The binder, a nanobody, covers a surface of a bacterial SnoaL-like domain protein where strands, helices and loops meet. Aromatic and aliphatic side chains make up much of this surface, interspersed with charged and polar groups.

Target sequence: MSQKLQNAQNLYLEGIRDGNIEVVKKYTGERYTQHSTGVEDGPEGFMAFFKGFLERTNSRDIQVIRAIEDGRYVFVHVYQDIDNGTAKWVTTDLFDTDSDDKIVEHWDVIAAYQEPEDTASGNDMILGNFELKDLDKTEENKALIRNLLVEVFQNGHLDALDKYVSSEKYIQHNPHLPDGIEALREFLSSHDLSYDFVFNVIGQGDHVVSYSKATYEGQEMAVFDIFRIENGKIVEQWDNMEPIPPRTEWANTGKF

Starting nanobody sequence: QVQLVETGGGLVQPGGSLRLSCTASGYAIRWWNMNWVRQAPGKGLEWLSGIAGLSDGTYYVDSVKGRFTISRDNAKNTLYLQMNSLQPDDTAVYFCARAKTQIALGGFYDYWGQGTQVTVSS

Here is the predicted structure of the unmutated complex.
């Protein structure tokens, strides 16, 4: 486990799960630019926000389920169970780091966790394949995903979906969609979803993560997508999305 | 301009039921974490229940689990709280509130309704 991955995990495990919020000063660098719109920039913004959270909660079970690292970037996919099942969340967190592996910038999306028995596919929202493979294919897998996002999700060319997604296996972790390319095609054809821009794409081997702005049925959304690729085709996908509030409500410079 | 307006409060006998409504304007509740909070006479605010944006995941404080059900109707832009098996200590002013962030267990609300009184007579 790299130092930058350790620092990212420990910010949440020591800082939030264990309630030692001062460690934000230990794990962040000369800046800490925050893109969670309810939280001010800097270590003091982190501490002010989470002081209230710690006062309201008695139990915080926080588990990092998967992570990837791409140069300066670290991504973590996190499950949170607060107050013994009272509230459950999935977070997707992207961190930028400096040359000392300190965190200098953070983006996130937070969504409610749904139990597998309540999902359209029966798949868990966050579990699935987490082992990294094909480490020598990182750049070609990232290029595949960039092309998918532009051609299909930005430009609406649903007829191109077969170029990117396996027709033999597509494991869906979005709680509203069943498995398979045909369910994905039906969803995209029957809903008003378009990606406004792709902010970042990072990858490690057969896993690629994208962070994008989308408009979903008139609502601006921040979206993380996680893709697993086999033999040049997407075979598994997770996502996380939340609404972007109006600019007048931001405590910082916004989700991007 | 965001507004939240609660209705449906009233006087009810112990063991009875009420359904509270909260109609929102100025934004679509479908996308946002919406909550019910109450304030009993002379007491602080108590978070009761929340419903997550998009996924409709629901959350409850232990004292109301199994008795209260949060729901919403996105077409009517209205949040509901079905309250069953009401007891005298459920007497309070009930508010709906939008969470400021997706972290919902109370404390960070940016919009509130005026409240509706629920009285469970003994």
């Amino acid at each position: 486990m790299s130092q930058k991955l350790q620092n990212a995990q420990n910010l949440y495990l020591e800082g939030i799960r264990d309630g030692n919020i001062e460690v934000v000063k230990k794990y962040t660098g000369e800046r800490y630019t925050q893109h969670s719109t309810g939280v001010e920039d800097g270590p003091e913004g982190f501490m002010a926000f989470f002081k209230g959270f710690l006062e309201r909660t008695n139990s915080r079970d926080i588990q990092v389920i998967r992570a990837i690292e791409d140069g300066r970037y670290v991504f973590v996919h996190v499950y949170q169970d607060i107050d013994n099942g009272t509230a459950k969340w999935v977070t997707t967190d992207l961190f930028d780091t400096d040359s000392d592996d300190k965190i200098v910038e953070h983006w996130d999306v937070i969504a409610a966790y749904q139990e597998p028995e309540d999902t359209a596919s029966g798949n868990d929202m966050i579990l699935g394949n987490f082992e990294l493979k094909d480490l020598d294919k990182t750049e070609e897998n990232k290029a595949l995903i960039r092309n998918l996002l532009v051609e299909v999700f930005q430009n609406g060319h649903l007829d191109a979906l077969d170029k990117y997604v396996s027709s033999e296996k597509y494991i869906q972790h979005n709680p509203h969609l069943p498995d398979g390319i045909e369910a994905l095609r039906e969803f995209l054809s029957s809903h008003d979803l378009s990606y406004d821009f792709v902010f970042n794409v990072i990858g490690q081997g057969d896993h690629v993560v994208s962070y994008s702005k989308a408009t979903y049925e008139g609502q601006e959304m921040a979206v993380f997508d996680i893709f697993r690729i086999e033999n040049g085709k997407i075979v598994e996908q997770w996502d996380n999305m939340e609404p972007i509030p109006p600019r007048t409500e931001w405590a910082n410079t916004g989700k991007f | 301009q965001v507004q939240l307006v609660e209705t449906g409060g009233g006087l009810v006998q112990p063991g009875g039921s009420l359904r509270l409504s909260c109609t929102a304007s100025g934004y679509a509740i479908r996308w946002w974490n919406m909550n019910w909070v109450r304030q009993a006479p002379g007491k602080g605010l108590e978070w009761l229940s929340g419903i997550a944006g998009l996924s409709d995941g629901t959350y409850y404080v232990d004292s109301v689990k199994g008795r209260f059900t949060i729901s919403r109707d996105n077409a009517k832009n209205t949040l509901y709280l079905q309250m069953n098996s009401l007891q005298p200590d459920d007497t309070a002013v009930y508010f709906c509130a939008r969470a400021k962030t997706q972290i919902a267990l109370g404390g960070f609300y940016d919009y509130w309704g005026q409240g509706t009184q629920v009285t469970v007579s003994s």

Every structure and outcome here reflects a computational prediction, not a laboratory result. Residues are numbered sequentially along each chain rather than by an antibody scheme, and all substitutions are in the binder.

## Design 1: W31->H

The binder's W31, in CDR1, lies against target residues Y216, E217, Q219, M221 and P243. With W31->H installed, the nanobody is predicted to be a far poorer binder than the starting design. No reliable bound arrangement emerges. Histidine is probably too small and polar for this largely hydrophobic patch, and W31 stays.

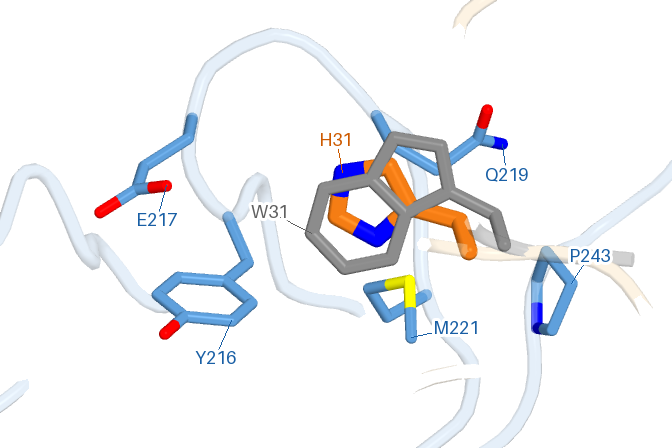
W31->H beside target Y216, Q219, M221 and P243, with the old side chain gray, the new one orange and target residues blue. Dashes in these pictures mark polar contacts in a single prediction; some don't hold up in repeat predictions, and the text doesn't count them.

## Design 2: R30->S

Next door, the binder's R30 forms a salt bridge with target E217. With R30->S, predicted binding comes out much weaker than for the starting design. The complex cannot be modelled with confidence, so whether the salt bridge itself matters remains open. R30 is retained.

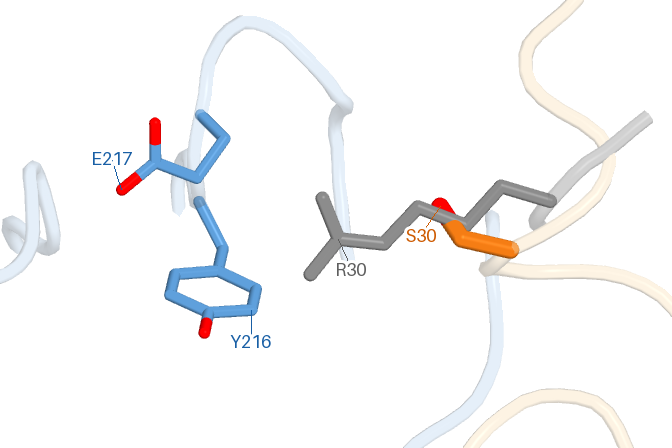
R30->S beside target Y216 and E217.

## Design 3: S55->T + Y59->L

In CDR2, S55 touches target Q114, while Y59 rests on target A87 and hydrogen-bonds to the backbone of K88. Together, the substitutions are expected to make the binder far less sticky. There is no trustworthy pose to inspect. Losing the tyrosine's ring and hydroxyl is a plausible cause, but the branched threonine could also contribute. Neither is kept.

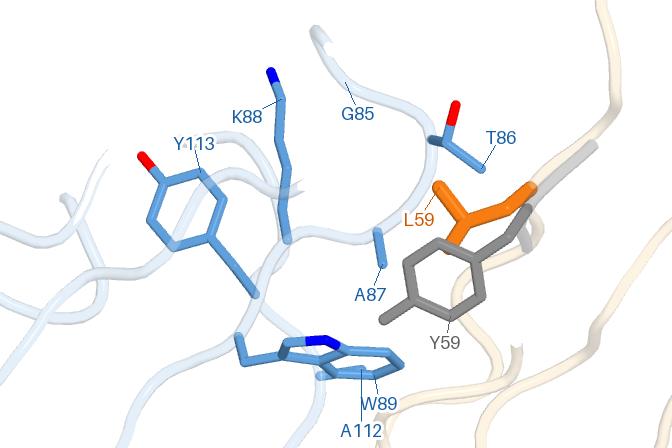
Y59->L near target A87, K88 and W89.

## Design 4: W31->F + G107->R

W31 covers the patch around target Y216, and G107 in CDR3 only grazes target R56. With both replaced, the prediction is for a binder equivalent to the starting design. F31 contacts target Y216 and Q219, and R107 hydrogen-bonds to the backbone of R56, while the binder's G106 loses its own bond to that residue. Gains and losses may cancel, and the starting design stands.

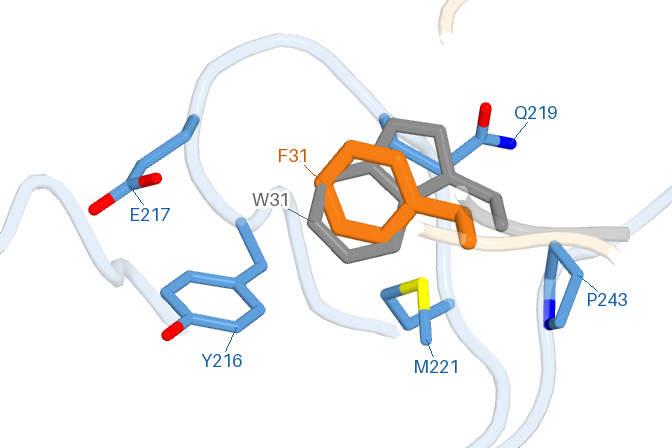
W31->F among target Y216, Q219, M221 and P243.

## Design 5: Q102->F

Q102 in CDR3 sits against target I110 and E242. With Q102->F, computed binding is about equal to that of the starting design. The ring leans on target W89 instead, and the binder's W31 loses touch with target M221. This looks like an even exchange of contacts, and Q102 stays.

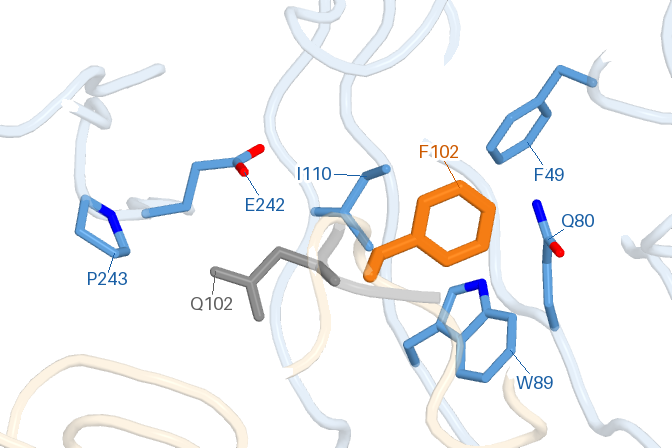
Q102->F near target W89, I110 and E242.

## Design 6: W31->F + G57->V

W31 lies on the target's Y216 patch, whereas G57 in CDR2 has no consistent partner. This pair renders the modelled binder much stickier. F31 contacts target Y216, Q219, M221 and P243, V57 reaches target A112 and Q114, and the binder's L54 gains a backbone hydrogen bond to target H176.

Valine plausibly supplies packing that glycine cannot. Design 4 also contains F31 and shows no gain, which points toward V57, although neither substitution is tested alone. Both carry forward in the best design so far.

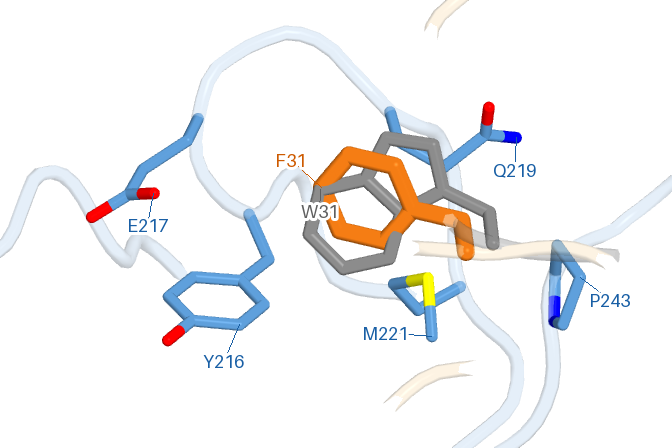
W31->F with target Y216, E217, Q219, M221 and P243.

## Design 7: W32->N

W32 in CDR1 now hydrogen-bonds to target Q219 and lies against Q219, P243 and P245. With W32->N installed, the nanobody is predicted to be inferior to design 6. N32 makes no lasting contact, and the binder's L54 parts from target M241. Aromatic rings pair well with prolines, and a short amide probably cannot replace that surface. W32 is retained.

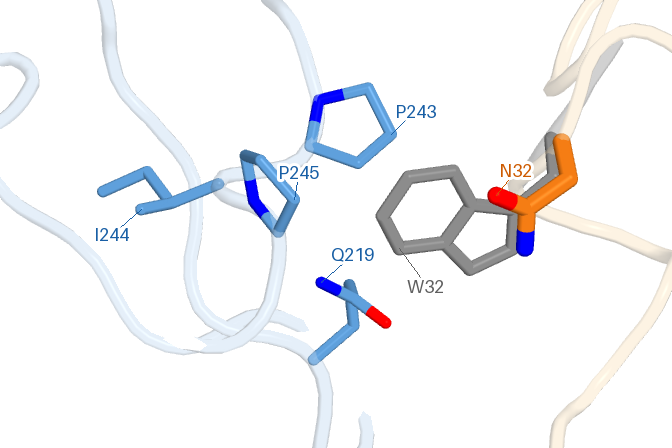
W32->N near target Q219, P243 and P245.

## Design 8: F31->L

The binder's F31 touches target Y216, Q219, M221 and P243. With F31->L, predicted binding comes out far weaker than for the best design so far. Leucine keeps only the Q219 contact. Taken with the histidine result, this suggests that the position needs a side chain that is both aromatic and strongly hydrophobic. F31 stays.

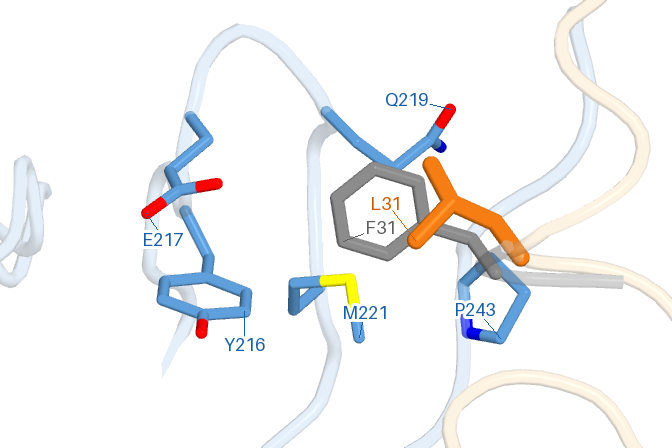
F31->L among target Y216, Q219, M221 and P243.

## Design 9: R30->Q

The binder's R30 still pairs with target E217. R30->Q leaves the modelled binder about as sticky as design 6. Q30 has no stable target contact, so the salt bridge appears dispensable here. The contacts do not explain why serine fares so much worse; side-chain length or the different parent design may matter. Design 6 remains the reference.

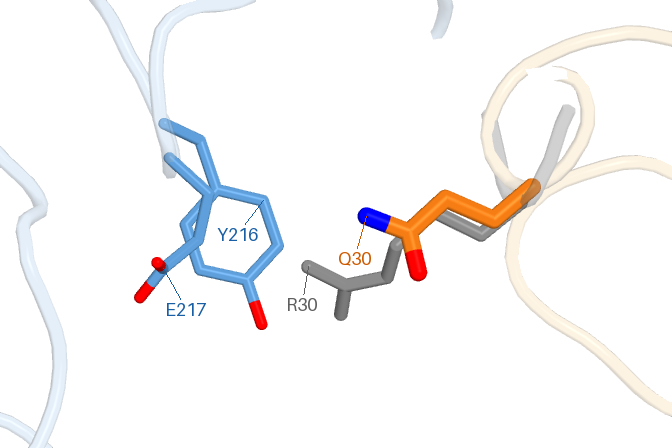
R30->Q beside target Y216 and E217.

## Design 10: A28->T + W32->F

In CDR1, A28 has no regular partner, while W32 engages target Q219, P243 and P245. With both substitutions installed, the binder is expected to match the best design so far. T28 remains unengaged, and F32 keeps the packing against Q219 and P243 without the hydrogen bond. Set against asparagine, this suggests that the ring matters more than the bond. Neither substitution is adopted.

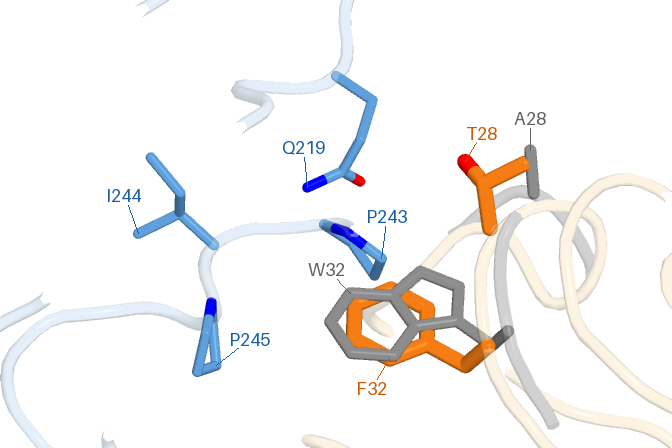
W32->F and A28->T with target Q219, P243 and P245.

## Design 11: G106->D

G106 in CDR3 only brushes target R56. With G106->D, computed binding comes out stronger than for design 6. D106 touches target F49 and makes a backbone hydrogen bond to R56, while the binder's framework residue W47 picks up target T86. The added packing probably helps, and a negative charge may suit the nearby arginine, although no salt bridge appears. This becomes the best design so far.

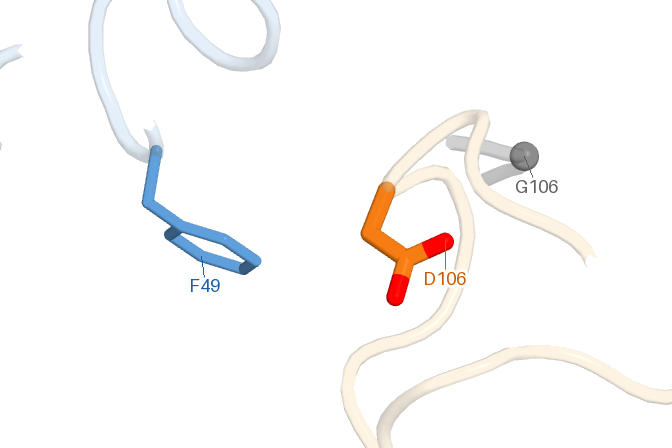
G106->D near target F49, with the previous binder overlaid on the new pose.

## Design 12: L105->T + D106->Y

The binder's L105 rests on target A87, and D106 engages target F49 and R56. Replacing both makes the binder no more or less sticky in the prediction. Y106 keeps the backbone bond, lies along target R56, T57 and I82, and hydrogen-bonds to D83, but T105 falls out of steady contact. One may offset the other, and a charge at position 106 seems inessential. Design 11 stands.

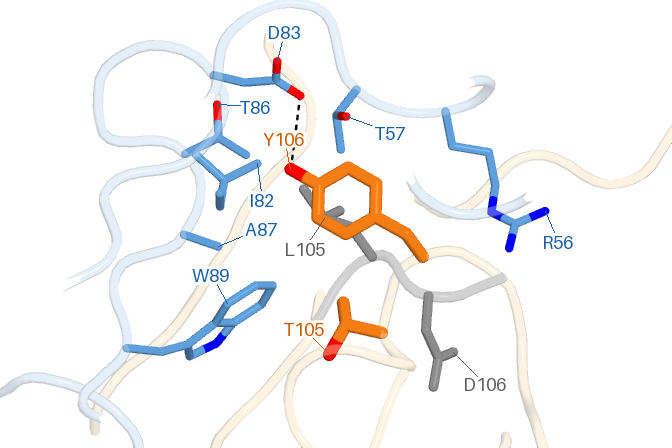
D106->Y and L105->T near target R56, T57, I82, D83 and A87.

## Design 13: A104->P + F108->R

In CDR3, A104 skims target A87 and W89, and F108 leans on target F49. With this pair installed, the nanobody is predicted to be superior to design 11. P104 settles against A87 and W89. R108 retains the F49 contact and adds a hydrogen bond to the backbone of target G38, though the binder's T101 leaves F49.

Proline may stiffen the loop while filling space, and arginine offers a nonpolar stem with a hydrogen-bonding tip. Their contributions cannot be separated, and both carry forward.

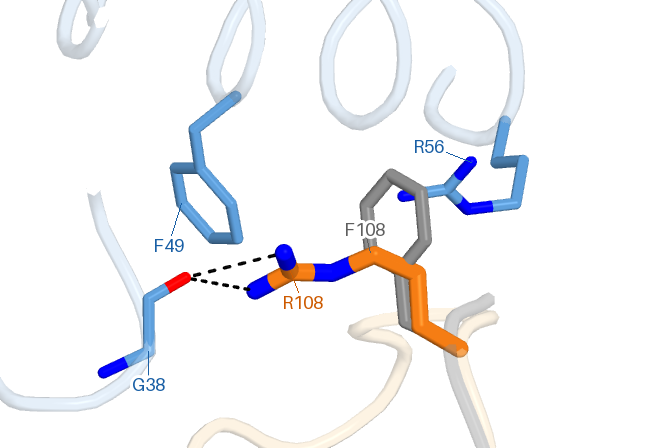
F108->R near target G38, F49 and R56.

## Design 14: L54->M + L105->Y

L54 in CDR2 touches target Y216, while L105 contacts target A87 and forms a backbone hydrogen bond to R56. With both replaced, predicted binding is about equal to that of design 13. M54 trades Y216 for target M221, M241 and a backbone bond to H176. Y105 adds packing against target R56, T57, I82 and D83, plus a hydrogen bond to D83. The extra contacts bring no clear gain, perhaps because burying polar groups has a cost. Neither substitution is kept.

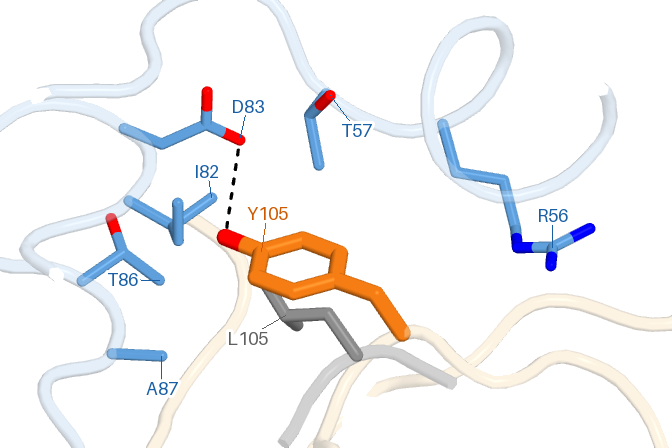
L105->Y near target R56, T57, I82, D83 and A87.

## What this target wants

The best overall is design 13, which carries W31->F + G57->V + A104->P + G106->D + F108->R and is predicted to bind far better than the starting design, with a confidently modelled interface.

Final sequence: QVQLVETGGGLVQPGGSLRLSCTASGYAIRFWNMNWVRQAPGKGLEWLSGIAGLSDVTYYVDSVKGRFTISRDNAKNTLYLQMNSLQPDDTAVYFCARAKTQIPLDGRYDYWGQGTQVTVSS

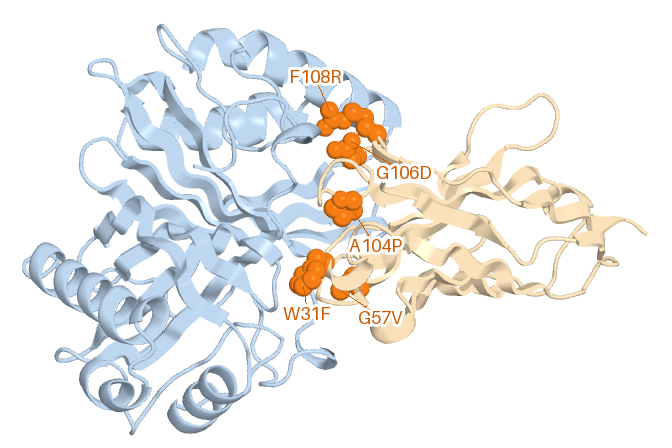
The final complex, with the target pale blue, the binder pale orange and side chains that differ from the start as orange spheres.

In CDR1, the predictions favor phenylalanine or tryptophan at positions 31 and 32, facing target Y216, Q219 and P243, and accept arginine or glutamine at 30. In CDR2, they favor V57 against target A112 and Q114, in combination with F31, along with keeping S55 and Y59.

In CDR3, they favor D106 beside target R56, and the pairing of P104 on target A87 and W89 with R108 at target G38 and F49. The binder's I103 on target F49, W89 and I110, and its R98 and Y111 at target E249, also support the modelled interface but are never varied. Binder positions 54, 102 and 105 appear more tolerant.

The predictions argue against histidine or leucine at 31, asparagine at 32, serine at 30 and S55->T + Y59->L, and they do not reward extra contacts for their own sake.